The target is an AraC family transcriptional regulator from Cyanophyceae.

Target sequence: MCKIIELIDRHAISEGATETPIEGLQLFRTNHLVERLPGVYDPSICVIVQGQKRAYLDGTTHIYDRDQYLCSTLPIPAEAEVVEASPEKPLLGLLLRLETRTMFETVLEMTALDRGSASRAEVVPGLTVAKWDEDFATGLQRLLELLDDPVALNILGSGRLKELMFAVLRGEAGGAFVHAFGGGMQQISRALTFLNANLHEAISIDELAKEAGMSRAVFHRKFKEVTTYSPIQFIKLHRLNEASRLIVSGSTAGDAANRVGYSSQSQFSRDFRRYFGKSPYQWGLEQRSEQ

Starting minibinder sequence: MKRMLLENEALVIEIIQEGNEINIKVEKTPKATDFGIYLSLEIAADVFGFSEEDVFAIYLAIREGKPKKLDLNGRTVNIEVIEKD

Computed backbone of the complex, before any changes:
Amino acid sequence: MCKIIELIDRHAISEGATETPIEGLQLFRTNHLVERLPGVYDPSICVIVQGQKRAYLDGTTHIYDRDQYLCSTLPIPAEAEVVEASPEKPLLGLLLRLETRTMFETVLEMTALDRGSASRAEVVPGLTVAKWDEDFATGLQRLLELLDDPVALNILGSGRLKELMFAVLRGEAGGAFVHAFGGGMQQISRALTFLNANLHEAISIDELAKEAGMSRAVFHRKFKEVTTYSPIQFIKLHRLNEASRLIVSGSTAGDAANRVGYSSQSQFSRDFRRYFGKSPYQWGLEQRSEQ
Amino acid sequence: MKRMLLENEALVIEIIQEGNEINIKVEKTPKATDFGIYLSLEIAADVFGFSEEDVFAIYLAIREGKPKKLDLNGRTVNIEVIEKD
């Protein structure tokens, strides 16, 4: 614990988030209390080594500090606050984004080797607080030590990251991750992340399904279960939202329709009017004049 | 006037802004997920200039299921929710 705190304190010099060379790992320092603020928790673990945070979801309060960490398995809207921090004793911690591929592969390997793990799992709403165990503490320290050794990081980094993920999956939160990743919800989140990162491109259902690692039929079903929308409906909303942006920026309706993947300009105009209440031309005129 | 309609078989969200007044009408069934509702509001955020805090406040109001009036950055946001079978 003292070594872990020292490593984080030394590398997280500035208030706020500090990116690290370890993929997916961000350190943070907060010198003051933070009032309850909303956020979306991407699949990750949030480790507090000094200070205290609270997370709020569905009337449940999750308090975590130096002997605990918060696990998020889905993009979940929740609120958080910092309830113990000062300039003399700041909140220190880290956020580790869970690479969908690495976590998925680790879950598959564990499930294949330990058929009994599923019986330990209870369905949770996507946020779980877990206590540190010896394997977690050791894995975390070994990973953080790489911050001081770039050669070792390049050679050992992926292995130590997988070791820490294994400790998480074997710990108190493991059931939540196994359930979420085995149920396909993480793969849908990955497809949504891919869509958001490529907002300006015409993305097909096949591309989203491939990003999710699913057949088109499985993807359609799981996507609707998670998001409420069929993939076709959601892609249309994405295309129309991007087209509206292009039109405000000066594109013609025809150019915008083509760039977002509409083959019929009459269908584009009908869909646009249904969604925005105005023709693409009227939308452009009114939004630009309001700038 | 700005207007946006986000709809499917389980969820209909219509957002209309006239000046500093925003009216949000929501029809939802039990098949509409909380994540789907939040995602719908994130899609709308760029069009209506909602911050992450605004989106979360609107999401909470929709989840509660009661008519609600919010003041978000000097704009009046009126939220109506109709829950269907």

All structures and changes in binding described here come from computation, not experiment.

## Mutant 1: Ile43Leu

Ile43, in the binder's first helix, rests against target Phe234. Ile43Leu is predicted to strengthen binding and becomes the current lead. Leucine meets target Leu237 and His238 instead, and its backbone hydrogen-bonds to Asn241. Branching farther from the backbone probably suits this helical surface.

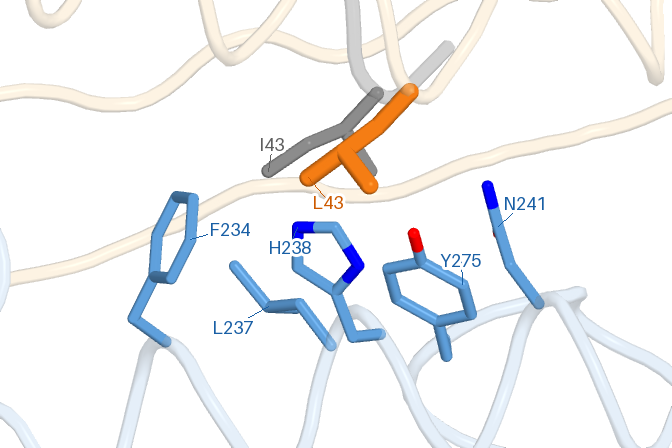
Ile43Leu, with the old side chain gray, the new one orange, and target Phe234, Leu237, His238 and Asn241 blue. The close-ups each come from a single predicted structure, whose polar contacts are dashed; only those that persist from model to model count as bonds in the text.

## Mutant 2: Phe35Leu

Phe35Leu shrinks a first-helix residue that touches target Pro75, Leu192 and Val226. The mutant ranks better and is carried forward. Leucine retains only Val226, and contacts along the binder's first strand rearrange. The ring may have been too bulky for the binder to settle well.

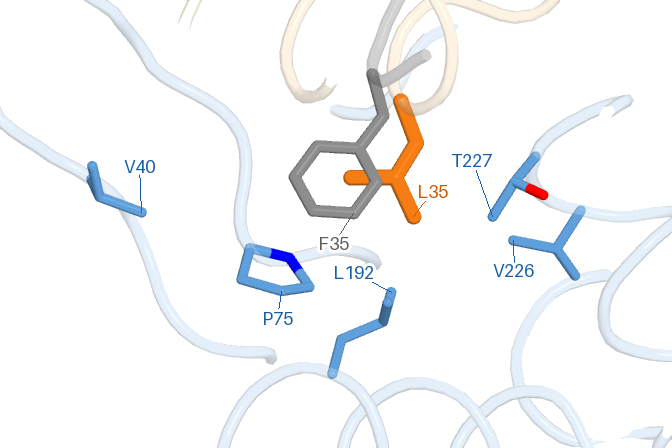
Phe35Leu beside target Pro75, Leu192 and Val226.

## Mutant 3: Leu6Phe

On the binder's first strand, Leu6 lies against target Tyr275. Leu6Phe outperforms the current lead in silico and replaces it. The binder shifts, and phenylalanine reaches both Tyr275 and target Leu237, suggesting that the larger ring fills this hydrophobic patch better.

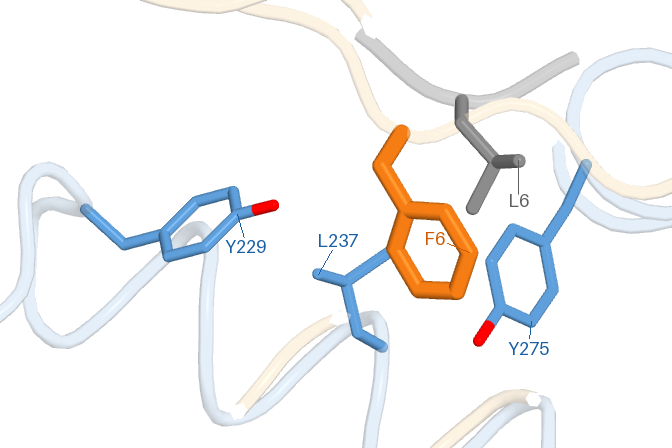
Leu6Phe with target Tyr229, Leu237 and Tyr275.

## Mutant 4: Tyr59Met

Tyr59Met alters a second-helix residue that has no stable target contact in the current lead. The edit is predicted to be harmful and is dropped. Methionine finds no lasting partner either, and binder Leu5 loses touch with target Arg274. Local contacts do not explain the result.

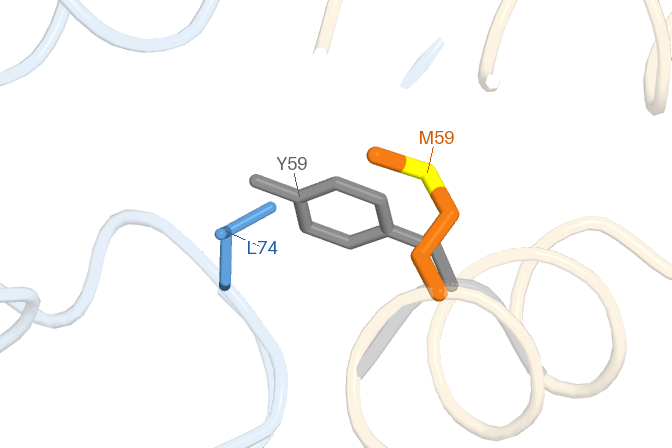
Tyr59Met near target Leu74, with the old binder overlaid on the new pose.

## Mutant 5: Val47Leu

Val47, in the first helix, contacts target Trp283. Val47Leu is predicted to be tolerated, ranking about the same, so the current lead stays. Leucine adds target Phe276, but losses elsewhere, including the salt bridge from binder Lys2 to target Glu290, may cancel the gain.

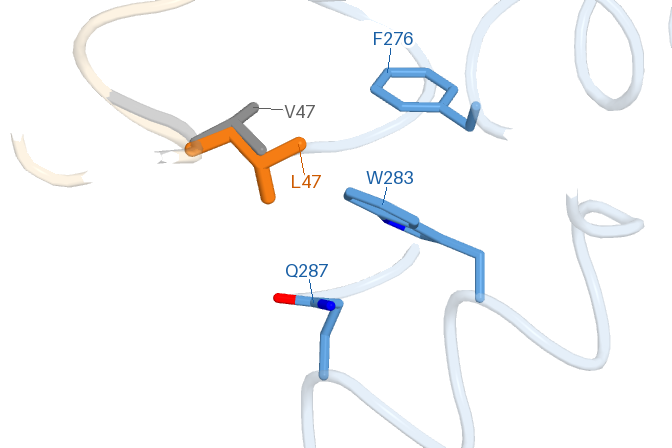
Val47Leu with target Phe276, Trp283 and Gln287, the old binder superimposed on the new pose.

## Mutant 6: Glu7Arg

Glu7Arg reverses the charge of a first-strand residue that forms a salt bridge with target Arg274. It is predicted to weaken binding greatly and is discarded. The mutant cannot be placed reliably on the target, so its contacts are unknown. Turning attraction to Arg274 into repulsion is the likely cause.

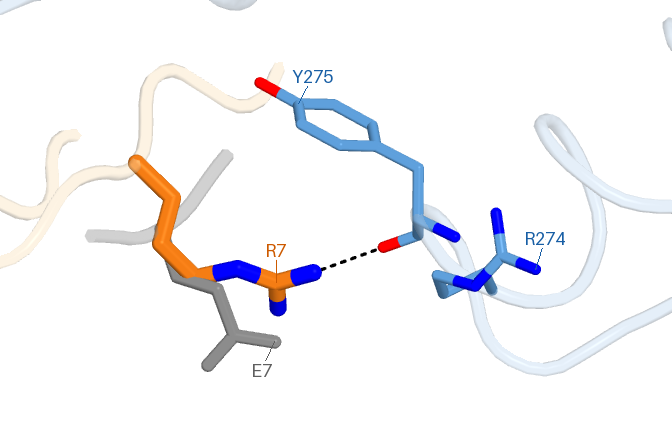
Glu7Arg beside target Arg274 and Tyr275.

## Mutant 7: Leu5Arg

Leu5, on the first strand, leans on target Arg274 and shares a backbone hydrogen bond with Tyr275. Leu5Arg underperforms in silico, so leucine stays. The backbone bond survives, but the packing against Arg274 disappears, plausibly because the positive side chains avoid each other.

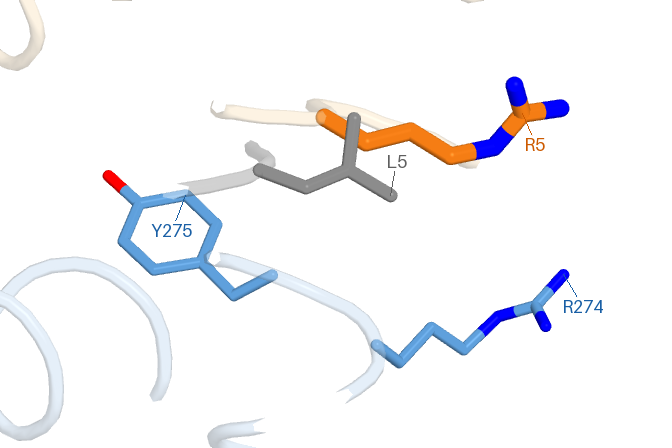
Leu5Arg with target Arg274 and Tyr275.

## Mutant 8: Leu43Val

Leu43Val shortens the first-helix residue lying against target Leu237 and Asn241. It ranks far worse and is not kept. Valine touches only Asn241, without the backbone hydrogen bond, while the binder's first strand loses packing against target Arg274 and Tyr275. Valine seems too short to seat the helix, with effects that spread to the strand.

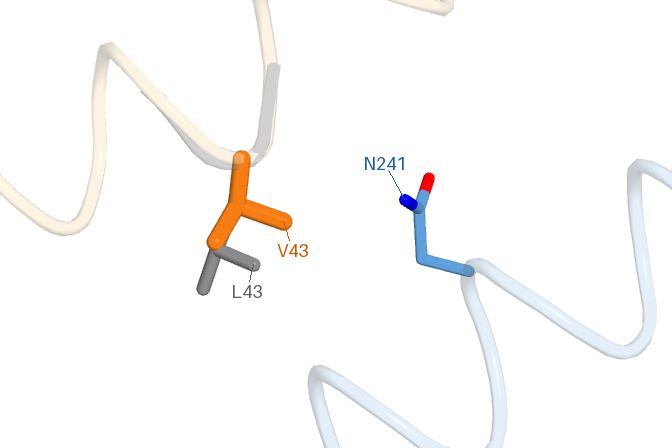
Leu43Val near target Asn241, with the old binder overlaid on the new pose.

## Mutant 9: Phe56Ile

Phe56, in the second helix, makes no consistent target contact in the current lead. Phe56Ile is predicted to be harmless but no real improvement, and is not adopted. Isoleucine reaches target Pro38, Gly39, Val40 and Pro77. That gain may be offset as binder Lys2 and Asn8 lose polar links to target Glu290 and Gln233, respectively.

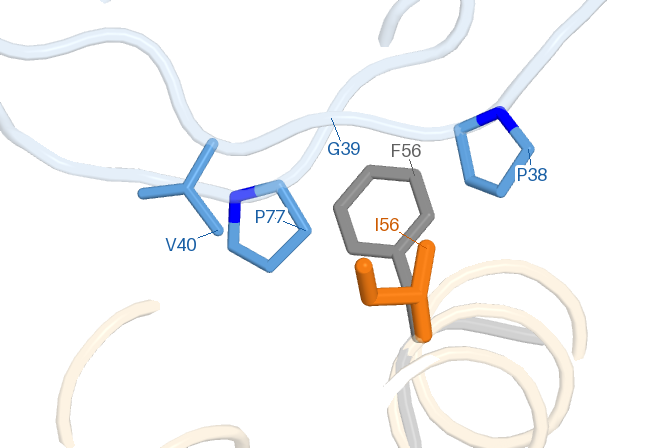
Phe56Ile with target Pro38, Gly39, Val40 and Pro77, the old binder superimposed on the new pose.

## Mutant 10: Lys2Leu/Asn8Ala

Lys2Leu/Asn8Ala replaces two polar residues on the first strand. Lys2 forms a salt bridge with target Glu290, while Asn8 hydrogen-bonds to target Gln233 and the Thr228 backbone. Together the edits are predicted to be advantageous, and both enter the current lead. Leu2 now rests on target Trp283, and Ala8 fits against target Thr228 and Tyr229. Nonpolar packing may be worth more here than polar bonds that compete with water, though neither edit can be credited alone.

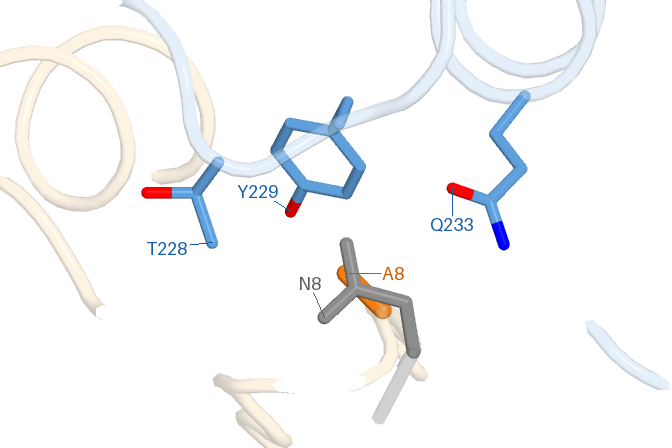
Asn8Ala beside target Thr228, Tyr229 and Gln233, with the old binder overlaid on the new pose.

## Mutant 11: Leu43Gln

Leu43Gln puts an amide where the first helix meets target Leu237, His238 and Asn241. The edit is predicted to be severely damaging and is rejected. Glutamine hydrogen-bonds to His238 and Asn241 but gives up Leu237. Those bonds probably cannot repay the lost hydrophobic packing and the cost of burying a polar group.

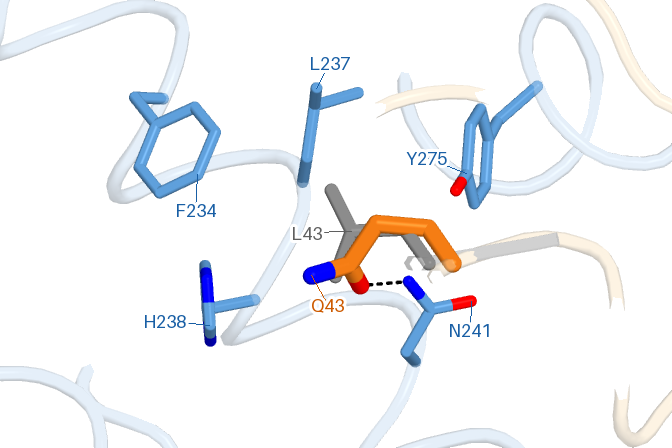
Leu43Gln among target Phe234, Leu237, His238 and Asn241.

## Mutant 12: Leu35Phe

Leu35, in the first helix, only grazes target Pro75, Leu192 and Val226. Restoring the original ring with Leu35Phe ranks worse, so leucine remains. Phenylalanine engages target Met185, Leu192, Val226 and Thr227, yet the wider contact brings no predicted benefit. As in mutant 2, bulk here may compromise the overall fit.

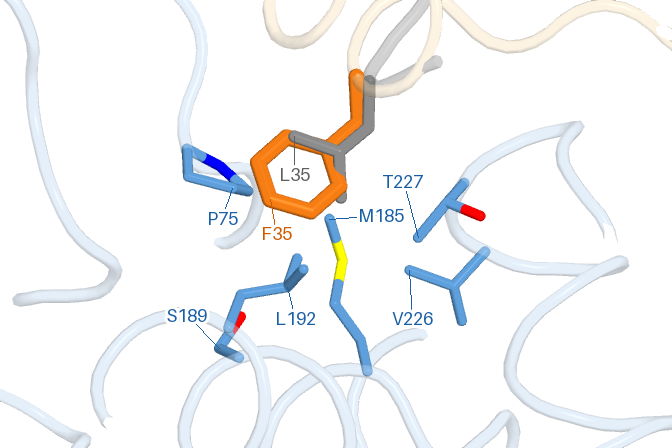
Leu35Phe with target Met185, Leu192, Val226 and Thr227.

## Mutant 13: Ala8Gln

Ala8Gln lengthens the first-strand residue tucked against target Thr228 and Tyr229. It is predicted to weaken binding, and alanine is retained. Glutamine touches Tyr229 and target Gln233 but leaves Thr228. A small side chain probably lets the strand lie closer to this target loop.

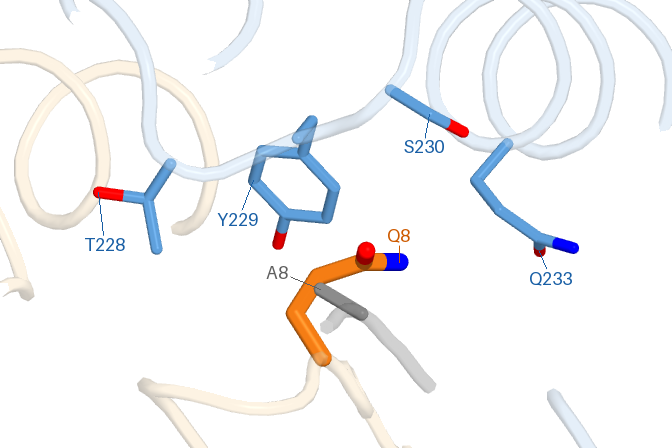
Ala8Gln beside target Thr228, Tyr229 and Gln233.

## Mutant 14: Leu35Arg/Arg63Phe

Leu35Arg/Arg63Phe edits the first and second helices. Leu35 lightly brushes target Pro75, Leu192 and Val226, and Arg63 has only marginal contact with target Leu57. The pair underperforms in silico and is set aside. Arg35 contacts target Val226 and Phe63 finds target Pro125, while binder Tyr38 and Phe56 part from target Pro77 and Ala78. A charge may sit poorly in the nonpolar surroundings of position 35, but either edit could be responsible.

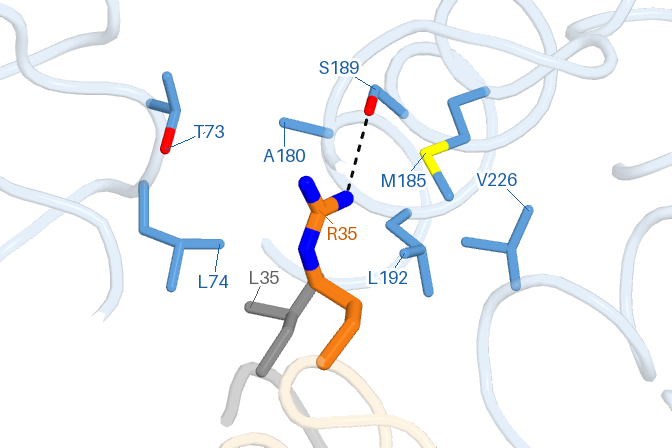
Leu35Arg near target Met185, Leu192 and Val226.

## Mutant 15: Leu39Ile

Leu39, in the first helix, spans target Leu192, Thr227 and Phe234. Leu39Ile is predicted to be harmful, leaving the current lead unchanged. Isoleucine holds only Phe234, and binder Leu43 loses target His238. As at position 43, branching next to the backbone appears to fit less well.

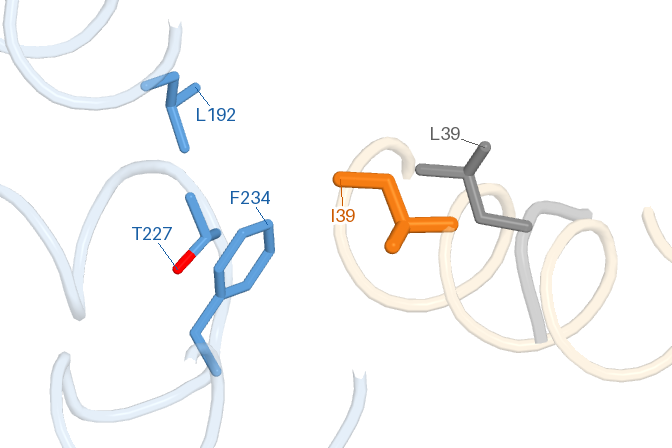
Leu39Ile with target Leu192, Thr227 and Phe234.

## Final design

The best design is mutant 10, which carries Lys2Leu/Leu6Phe/Asn8Ala/Phe35Leu/Ile43Leu. It ranks far better than the start, and its interface is predicted with confidence.

Final sequence: MLRMLFEAEALVIEIIQEGNEINIKVEKTPKATDLGIYLSLELAADVFGFSEEDVFAIYLAIREGKPKKLDLNGRTVNIEVIEKD

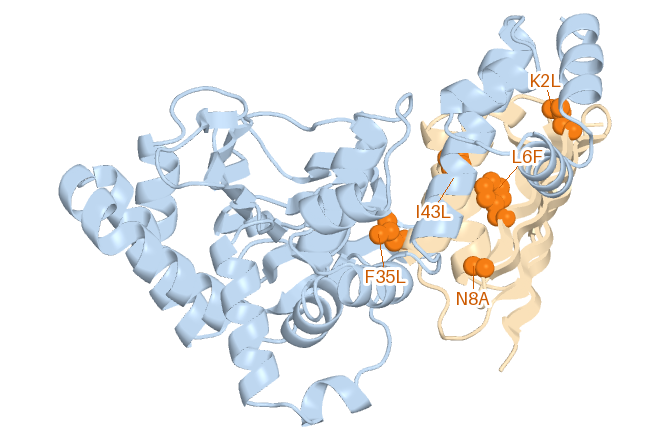
The final complex, with the target pale blue, the binder pale orange, and side chains that differ from the start as orange spheres.

## What this target wants

The predictions favor an interface carried by the binder's first helix and first strand. On the helix, they prefer leucine at 43, against target Leu237, His238 and Asn241, and at 39, against target Leu192, Thr227 and Phe234. Isoleucine ranks worse at both, and valine or glutamine at 43 far worse. At 35, leucine is favored over phenylalanine despite touching less.

On the strand, the predictions favor Glu7 and Leu5 near target Arg274, with arginine best avoided at both positions. They also favor an aromatic ring at 6, against target Leu237 and Tyr275, and a small residue at 8, against target Thr228 and Tyr229. Binder Leu2, on target Trp283, is supported only together with Ala8.

Binder positions 47 and 56 tolerate the hydrophobic swaps tried, but added contact there brings no predicted gain.